# Reshaping a minibinder against NapF

Our target is the ferredoxin-type protein NapF from Aeromonas: MSQGVDPTRRALLRGRIRPVTASLPLPWALPWQAFVAGCDRCQACLHACPQQIIVPGEGGFPTVDVQRNHCTFCRACADACPKALFVPATERPWSLIATLSSACLAKQRVFCQSCRDSCEPAALTFSPAPGGIAQPRIDAAACNGCGECVVACPAGAIAIGQPLAESQEING

We start from this 69-residue minibinder: QLIKIYIHQLKVLARKQKRDGSMEKVFKIMKRQFNLMPSEQKKYYIEALRLFSKEHPQFLEAYEYFRKQ

Structure prediction before any mutation:
């Protein structure tokens, strides 16, 4: 059933984990079912976002797209919403984390540390490895899911998504 | 191609420079990256920077600095 009409559908796999949800929540948004039940798709959140990362998603409901810009956690989207669809600012904004794929240039012996240099919480680090090119690692506990590393990556090797409850093999 | 990769990286740095209002932090990042880069890859970085600085003059000083290295 969850594979049918649910826009966050399937394709969850072992080993190489791919981030596969159709939609990313807005920061501090209620869980998706409650959010959709109350959201009237007025687009106030989209227009309020100074980073312009909130776009219409499935059904016209708002979603986050971090391909060209990132979340600064300013809460403008929540403040603009005329509905009670967001948790208090004292709560975590979301559980989203960055994950790394084999497209990473460092895994192909090309020097690149742009993601590290863009990561304010220092969740992205590089460690020496055999072969001379340091390899990236993402500390999921430190990651705030802002998406700046997605923008910084020249190879499309980083995605933002929900952490997998049973699989923790998305780190590179 | 390495030049296209480094052009992308320079575009990211240009957005950071615009947000910060100065080249100071960007230049520190560029120095760190360049020093860690394998020497055979540095020439592509310098060429990318040469091309990029034609359209982004705030990067001209960086180009002059790195081409002397």
């Amino acid at each position: 059933m969850s594979q049918g009409v649910d826009p966050t559908r399937r394709a969850l796999l072992r080993g190489r984990i791919r981030p596969v949800t159709a939609s990313l929540p807005l920061p501090w948004a209620l869980p998706w079912q409650a959010f959709v039940a109350g959201c009237d798709r007025c687009q106030a959140c989209l227009h309020a976002c100074p980073q312009q990362i909130i776009v219409p998603g499935e059904g016209g409901f708002p979603t986050v797209d971090v391909q060209r810009n990132h979340c600064t956690f300013c809460r403008a989207c929540a403040d603009a919403c005329p509905k009670a669809l967001f948790v208090p600012a004292t709560e975590r904004p979301w559980s989203l984390i960055a994950t790394l794929s084999s497209a990473c240039l460092a895994k192909q012996r090309v020097f690149c540390q742009s993601c590290r240099d863009s990561c304010e919480p220092a969740a992205l680090t590089f460690s020496p490895a055999p072969g001379g090119i340091a390899q990236p690692r993402i500390d999921a506990a430190a990651c705030n899911g802002c998406g700046e590393c997605v923008v910084a990556c020249p190879a499309g090797a980083i995605a933002i998504g929900q952490p997998l409850a049973e699989s923790q093999e998305i780190n590179g | 191609q390495l030049i296209k990769i480094y052009i992308h990286q320079l575009k990211v740095l240009a957005r950071k420079q615009k947000r910060d209002g100065s080249m100071e932090k960007v230049f520190k990042i560029m120095k760190r990256q360049f020093n860690l880069m394998p020497s055979e890859q540095k020439k592509y970085y310098i060429e990318a920077l040469r091309l990029f600085s034609k359209e982004h003059p705030q990067f001209l000083e960086a180009y002059e600095y790195f081409r002397k290295q």

Let's walk around the site. A target loop presents Arg109, Val110, Phe111 and Gln113, and the binder's second helix, the following loop and its third helix gather around Phe111. The second helix also faces the target's charged Arg116 and Asp117, while the first lies against the target's Leu105, Glu148 and Val151 through Pro154.

All structures and outcomes here are computed, by modelling and comparing interfaces, and none is measured. Each design is compared with the parent sequence, meaning the best so far, and only an improvement is carried forward.

## Asp20Leu

We begin in the binder's first helix, where Asp20 has no lasting contact with the target. If Asp20Leu is made, predicted binding is comparable. Leucine finds no partner either, which probably explains why losing the charge matters so little.

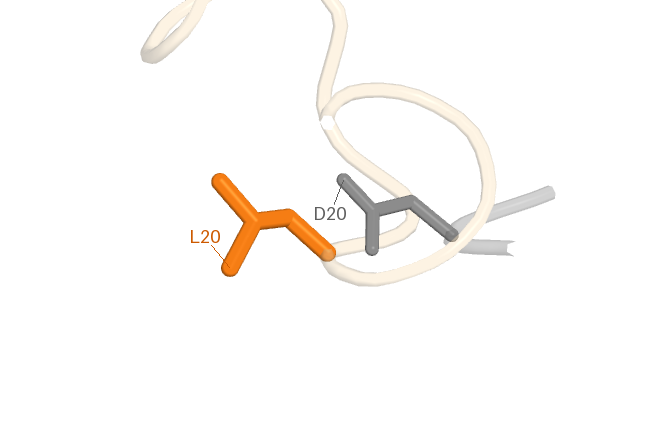
Asp20Leu, with the old side chain gray and the new one orange; target residues, blue in other close-ups, are too distant to appear. Each close-up shows one of several predicted models, with close polar atoms joined by dashes; the text follows the consensus of the predictions, so the two can differ.

## Gln33Tyr

Gln33, in the second helix, rests against the target's Phe111 and hydrogen-bonds to Asp117. The computed verdict on Gln33Tyr is an improved binder, and it becomes the parent sequence. Tyrosine keeps both interactions, adds packing against Gln113 and Asp117, and hydrogen-bonds to the Gln113 backbone. Its ring plausibly fills more space while preserving a polar link.

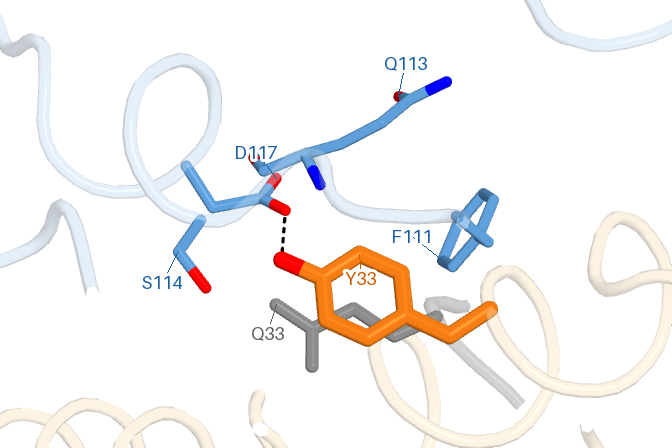
Gln33Tyr beside target Phe111, Gln113, Ser114 and Asp117.

## Gln9Lys and Arg32Ser

The binder's Gln9, in the first helix, only grazes the target's Phe111, Cys112, Ser114 and Pro154. Arg32, in the second, hydrogen-bonds to target Gln113 and lies against Arg116 despite their like charges. Introduced together, Gln9Lys and Arg32Ser give a predicted affinity that is severely compromised.

Lysine contacts Cys112, bonds to its backbone and forms a salt bridge with target Asp117, but serine holds onto nothing. Losing the arginine may outweigh those gains, though this pair cannot separate the effects.

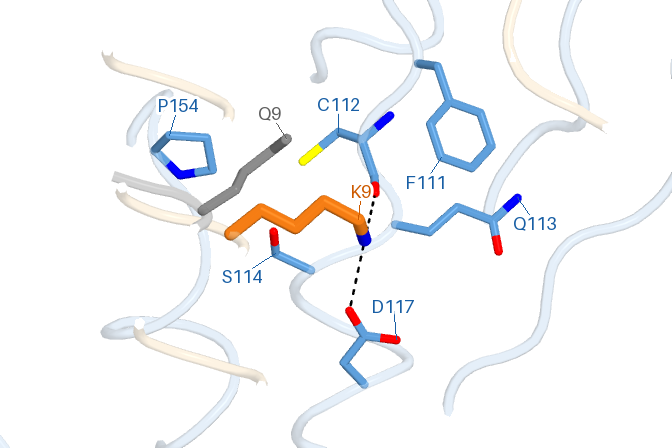
Gln9Lys with target Phe111 through Ser114, Asp117 and Pro154.

## Tyr33Asp

Now take the binder's Tyr33, which spans target Phe111, Gln113 and Asp117. Tyr33Asp is evaluated for binding, and the prediction is unfavorable. Aspartate still touches Phe111 and pairs with target Arg116, but it puts negative charge beside Asp117, and the binder's Arg32 loses its bond to Gln113. Repulsion and reduced packing probably cost more than the salt bridge returns.

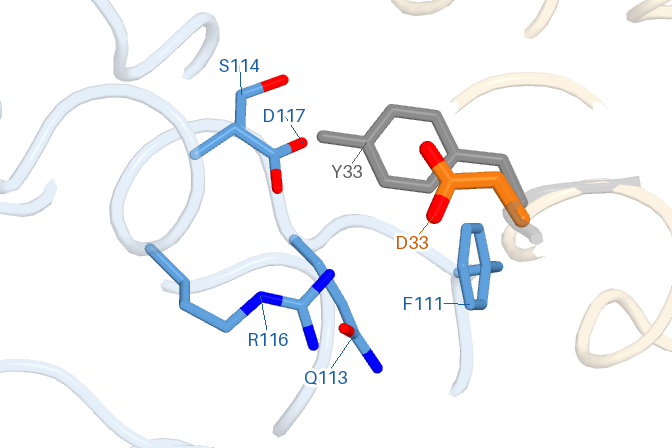
Tyr33Asp among target Phe111, Gln113, Arg116 and Asp117.

## Arg32His

Here the binder's Arg32, which reaches target Gln113 and Arg116, changes alone. If Arg32His is applied, binding is expected to drop sharply. Histidine hydrogen-bonds to Arg116 but gives up the packing and the Gln113 bond. As with serine, a shorter side chain seems unable to replace arginine's reach.

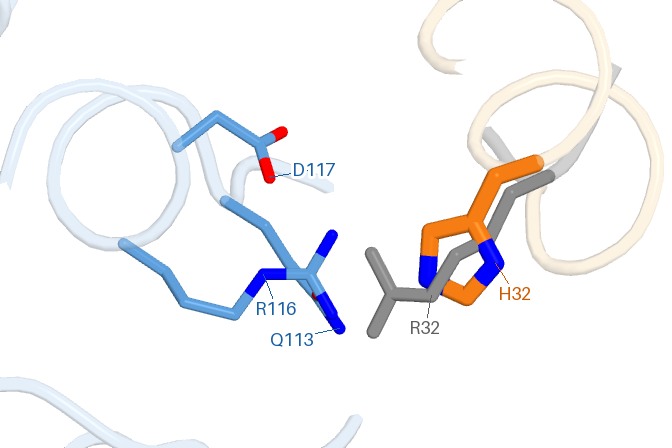
Arg32His facing target Gln113, Arg116 and Asp117.

## Tyr33Met and Gln41Tyr

The binder's Tyr33 hydrogen-bonds to target Gln113 and Asp117, while Gln41, in the third helix, bonds to the target backbone at Arg109 and Phe111. With Tyr33Met and Gln41Tyr made, modelled binding is about the same.

Methionine makes only glancing contact, and Tyr41 drops the Arg109 bond but both bonds to and leans against Phe111. Elsewhere, the binder's Gln9 engages target Ser114 and its Leu2 leaves target Val110. Gains and losses may simply cancel.

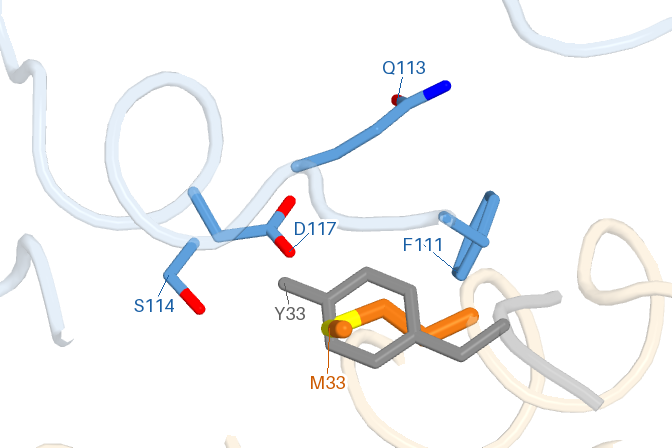
Tyr33Met with target Phe111, Gln113, Ser114 and Asp117.

## Gln9Leu and Ile29Lys

The binder's Gln9 skims the target loop, and Ile29, in the second helix, sits against target Asp117. For the Gln9Leu and Ile29Lys variant, the predicted verdict is an impaired binder. You might expect lysine to pair with Asp117, but it hardly makes contact, and leucine only brushes target Ser114. The binder's Tyr33 also loses its packing against Gln113. Looser packing may be responsible, though we cannot blame either substitution alone.

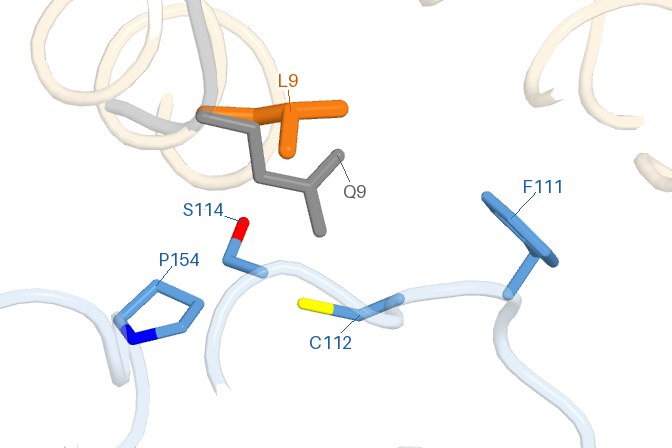
Gln9Leu near target Phe111, Cys112, Ser114 and Pro154.

## Arg15Met

Arg15, in the first helix, just reaches the target's Val151. Introduced into the binder, Arg15Met gives a computed affinity that is conserved. Methionine touches Val151 just as lightly, suggesting that this position contributes little, charged or not.

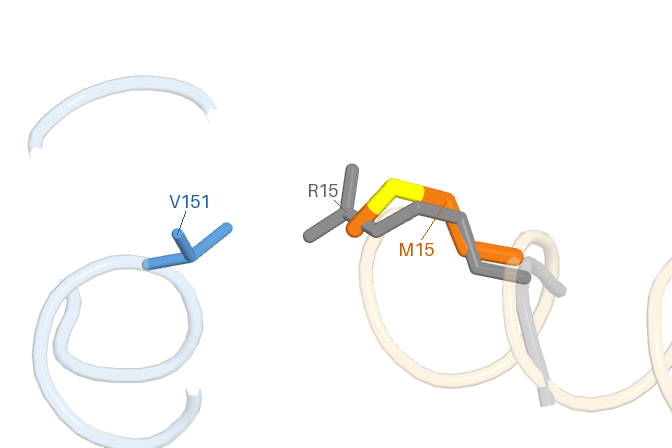
Arg15Met next to target Val151.

## Leu36Val

Leu36, late in the second helix, presses on the target's Phe111. When Leu36Val is evaluated for binding, the computed call is neutral. Valine keeps the contact, so a smaller hydrophobic side chain apparently serves as well.

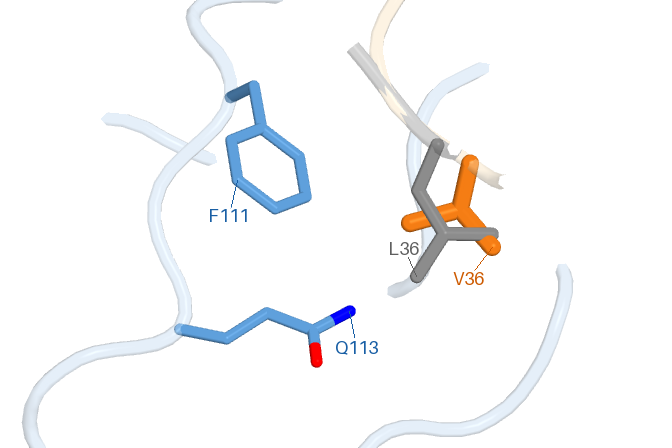
Leu36Val beside target Phe111 and Gln113.

## Met37Val

Next door, in the binder's loop, Met37 also lies against target Phe111. If Met37Val is applied, predicted binding falls steeply. Valine still meets the ring, but the binder's Gln41 loses its backbone bonds to target Arg109 and Phe111, and its Ile5 leaves target Pro154. A short, branched residue here may change how the whole binder sits.

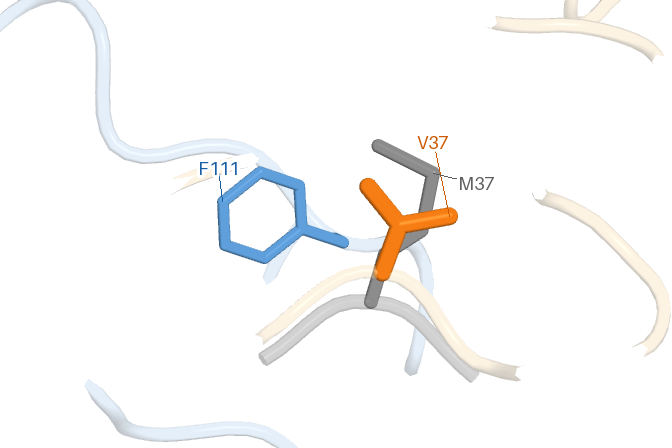
Met37Val against target Phe111.

## Gln9Met and Met37Tyr

This design changes the binder's Gln9, lightly touching the target loop, and Met37, resting on Phe111. If Gln9Met and Met37Tyr are made, binding is predicted to be much poorer. Yet Met9 settles against target Cys112 and Tyr37 against Phe111, so the contacts don't explain the result. Methionine's flexible shape may matter at 37, but this pair doesn't isolate it.

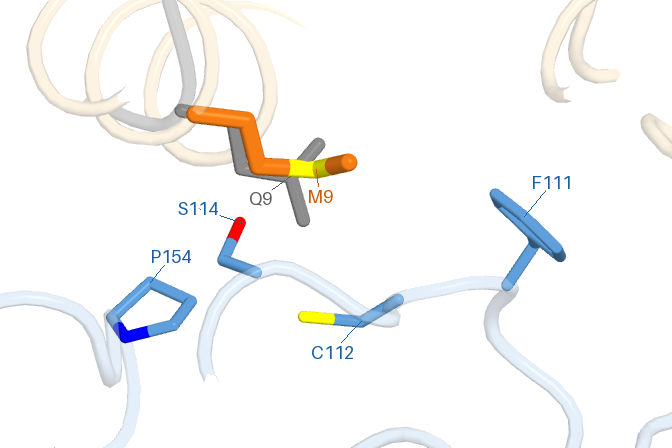
Gln9Met with target Phe111, Cys112, Ser114 and Pro154.

## Tyr6Phe

Tyr6, in the first helix, brushes the target's Val110 and Phe111, and Tyr6Phe removes only its hydroxyl. The modelled verdict is an improved binder, so this substitution joins Gln33Tyr in the parent sequence.

Phenylalanine itself scarcely touches Phe111, but its neighbors shift. The binder's Ile5 trades target Pro154 for Val110, and its Gln9 bonds to the Phe111 backbone and rests on Cys112. The benefit may therefore be indirect, through a better-seated helix.

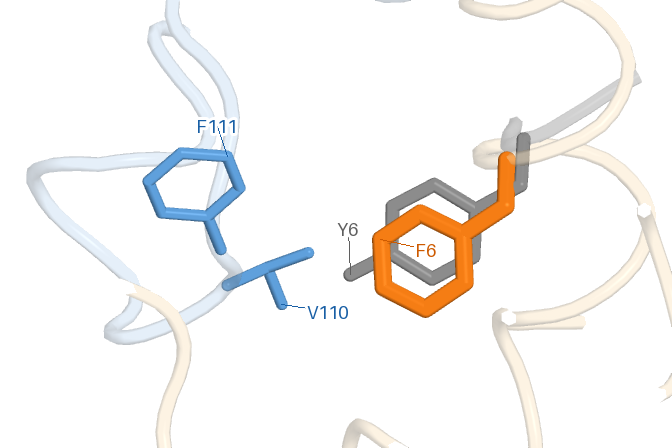
Tyr6Phe near target Val110 and Phe111.

## Tyr33His

In this parent sequence, Tyr33 covers target Phe111, Gln113 and Asp117 and hydrogen-bonds to the last. Introducing Tyr33His leaves predicted affinity essentially unchanged. Histidine keeps the Phe111 contact and the Asp117 bond. The binder's Ile29 leaves Asp117, but its Arg19 and Arg32 gain salt bridges to target Glu120 and Asp117 respectively, perhaps offsetting the lost packing.

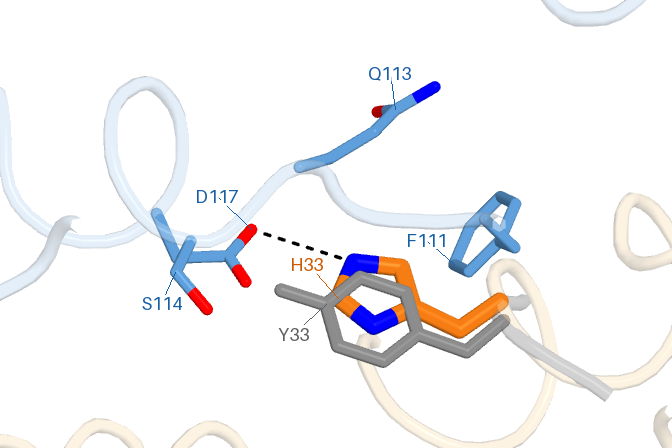
Tyr33His among target Phe111, Gln113, Ser114 and Asp117.

## Lys16Phe and Met37Lys

Lys16, in the first helix, grazes target Asp117, while the binder's Met37 leans on Phe111. Lys16Phe and Met37Lys are evaluated together, and the binding prediction is strongly unfavorable. This variant cannot be placed reliably on the target, so we have no new contacts to read. A charge at the hydrophobic position 37 could be costly, but Lys16Phe may contribute too.

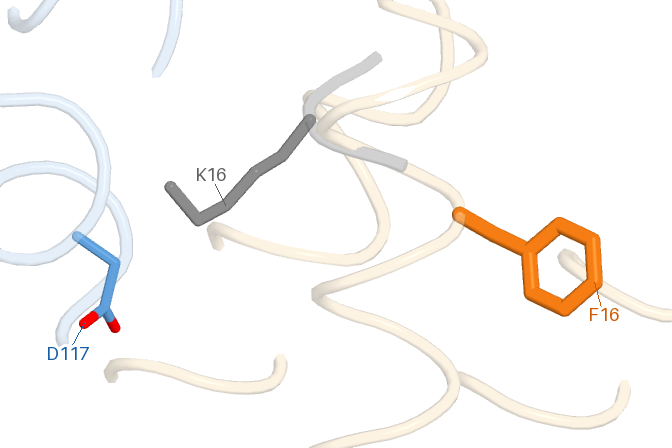
Lys16Phe near target Asp117, with the variant laid onto the parent sequence's pose.

## Gln9Gly and Leu36Glu

The binder's Gln9 now bonds to the target's Phe111 backbone and touches Cys112, and its Leu36 lies against Phe111. If Gln9Gly and Leu36Glu are applied, binding is expected to go up, and both enter the parent sequence.

Glycine only skims target Ser114, while glutamate hydrogen-bonds to Gln113. The binder's Phe6 settles onto Phe111, its Pro38 meets Arg109, and its Arg32 forms a salt bridge with Asp117. Removing bulk may allow a closer fit as glutamate adds a polar link, but the credit belongs to the pair.

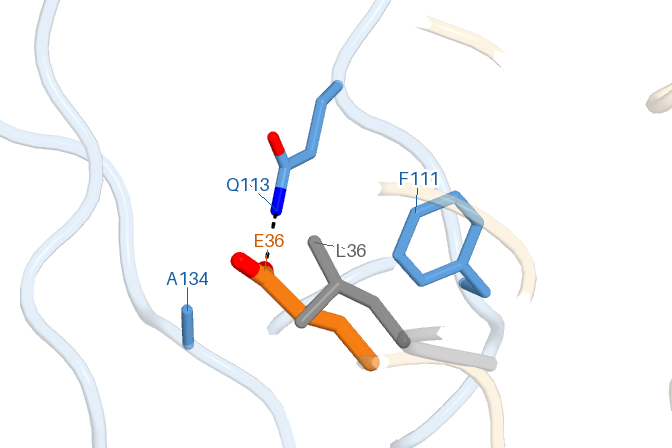
Leu36Glu with target Phe111, Gln113 and Ala134.

## His8Asn

His8, in the first helix, bonds to the target backbone at Val151 and Ala152 and rests on Pro154. If His8Asn is made, computed binding is comparable, so histidine stays. Asparagine retains the Ala152 bond and the Pro154 contact, suggesting that the Val151 bond is dispensable.

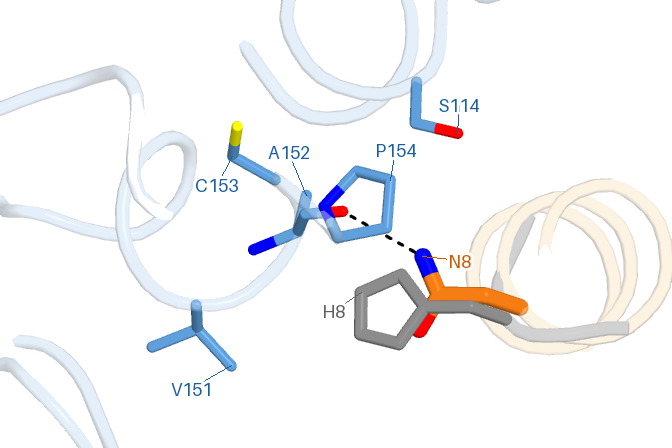
His8Asn beside target Ser114 and Val151 through Pro154.

## Tyr6Phe, Gln9Gly, Gln33Tyr and Leu36Glu together

The best design carries these four substitutions, has a confidently modelled interface, and is predicted to bind far better than the start.

Here is its sequence: QLIKIFIHGLKVLARKQKRDGSMEKVFKIMKRYFNEMPSEQKKYYIEALRLFSKEHPQFLEAYEYFRKQ

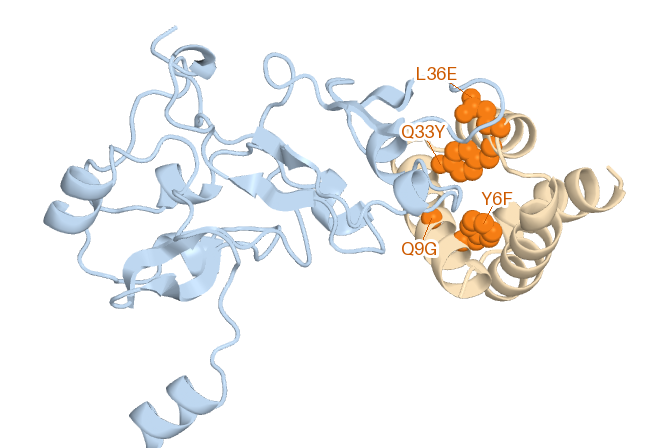
The final complex, with the target pale blue, the binder pale orange and the side chains that differ from the start as orange spheres.

So what does NapF want from a binder? The predictions favor surrounding its Phe111 with phenylalanine at binder position 6, methionine at 37, and a hydrogen-bonding ring at 33, tyrosine or histidine, that also reaches target Asp117. They favor a long arginine at 32 for the target's Gln113, Arg116 and Asp117, and glycine at 9 paired with glutamate at 36. Binder positions 8 and 41 hydrogen-bond to the target backbone, while the binder's Arg19 and Glu40, never varied, form salt bridges with target Glu148 and Arg109.

The predictions tolerate the substitutions tried at 15 and 20. They argue against shortening Arg32, putting an acid at 33, or combining leucine at 9 with lysine at 29. They also argue for leaving Met37 alone, since every design that replaces it fares far worse, even when the contact with Phe111 survives.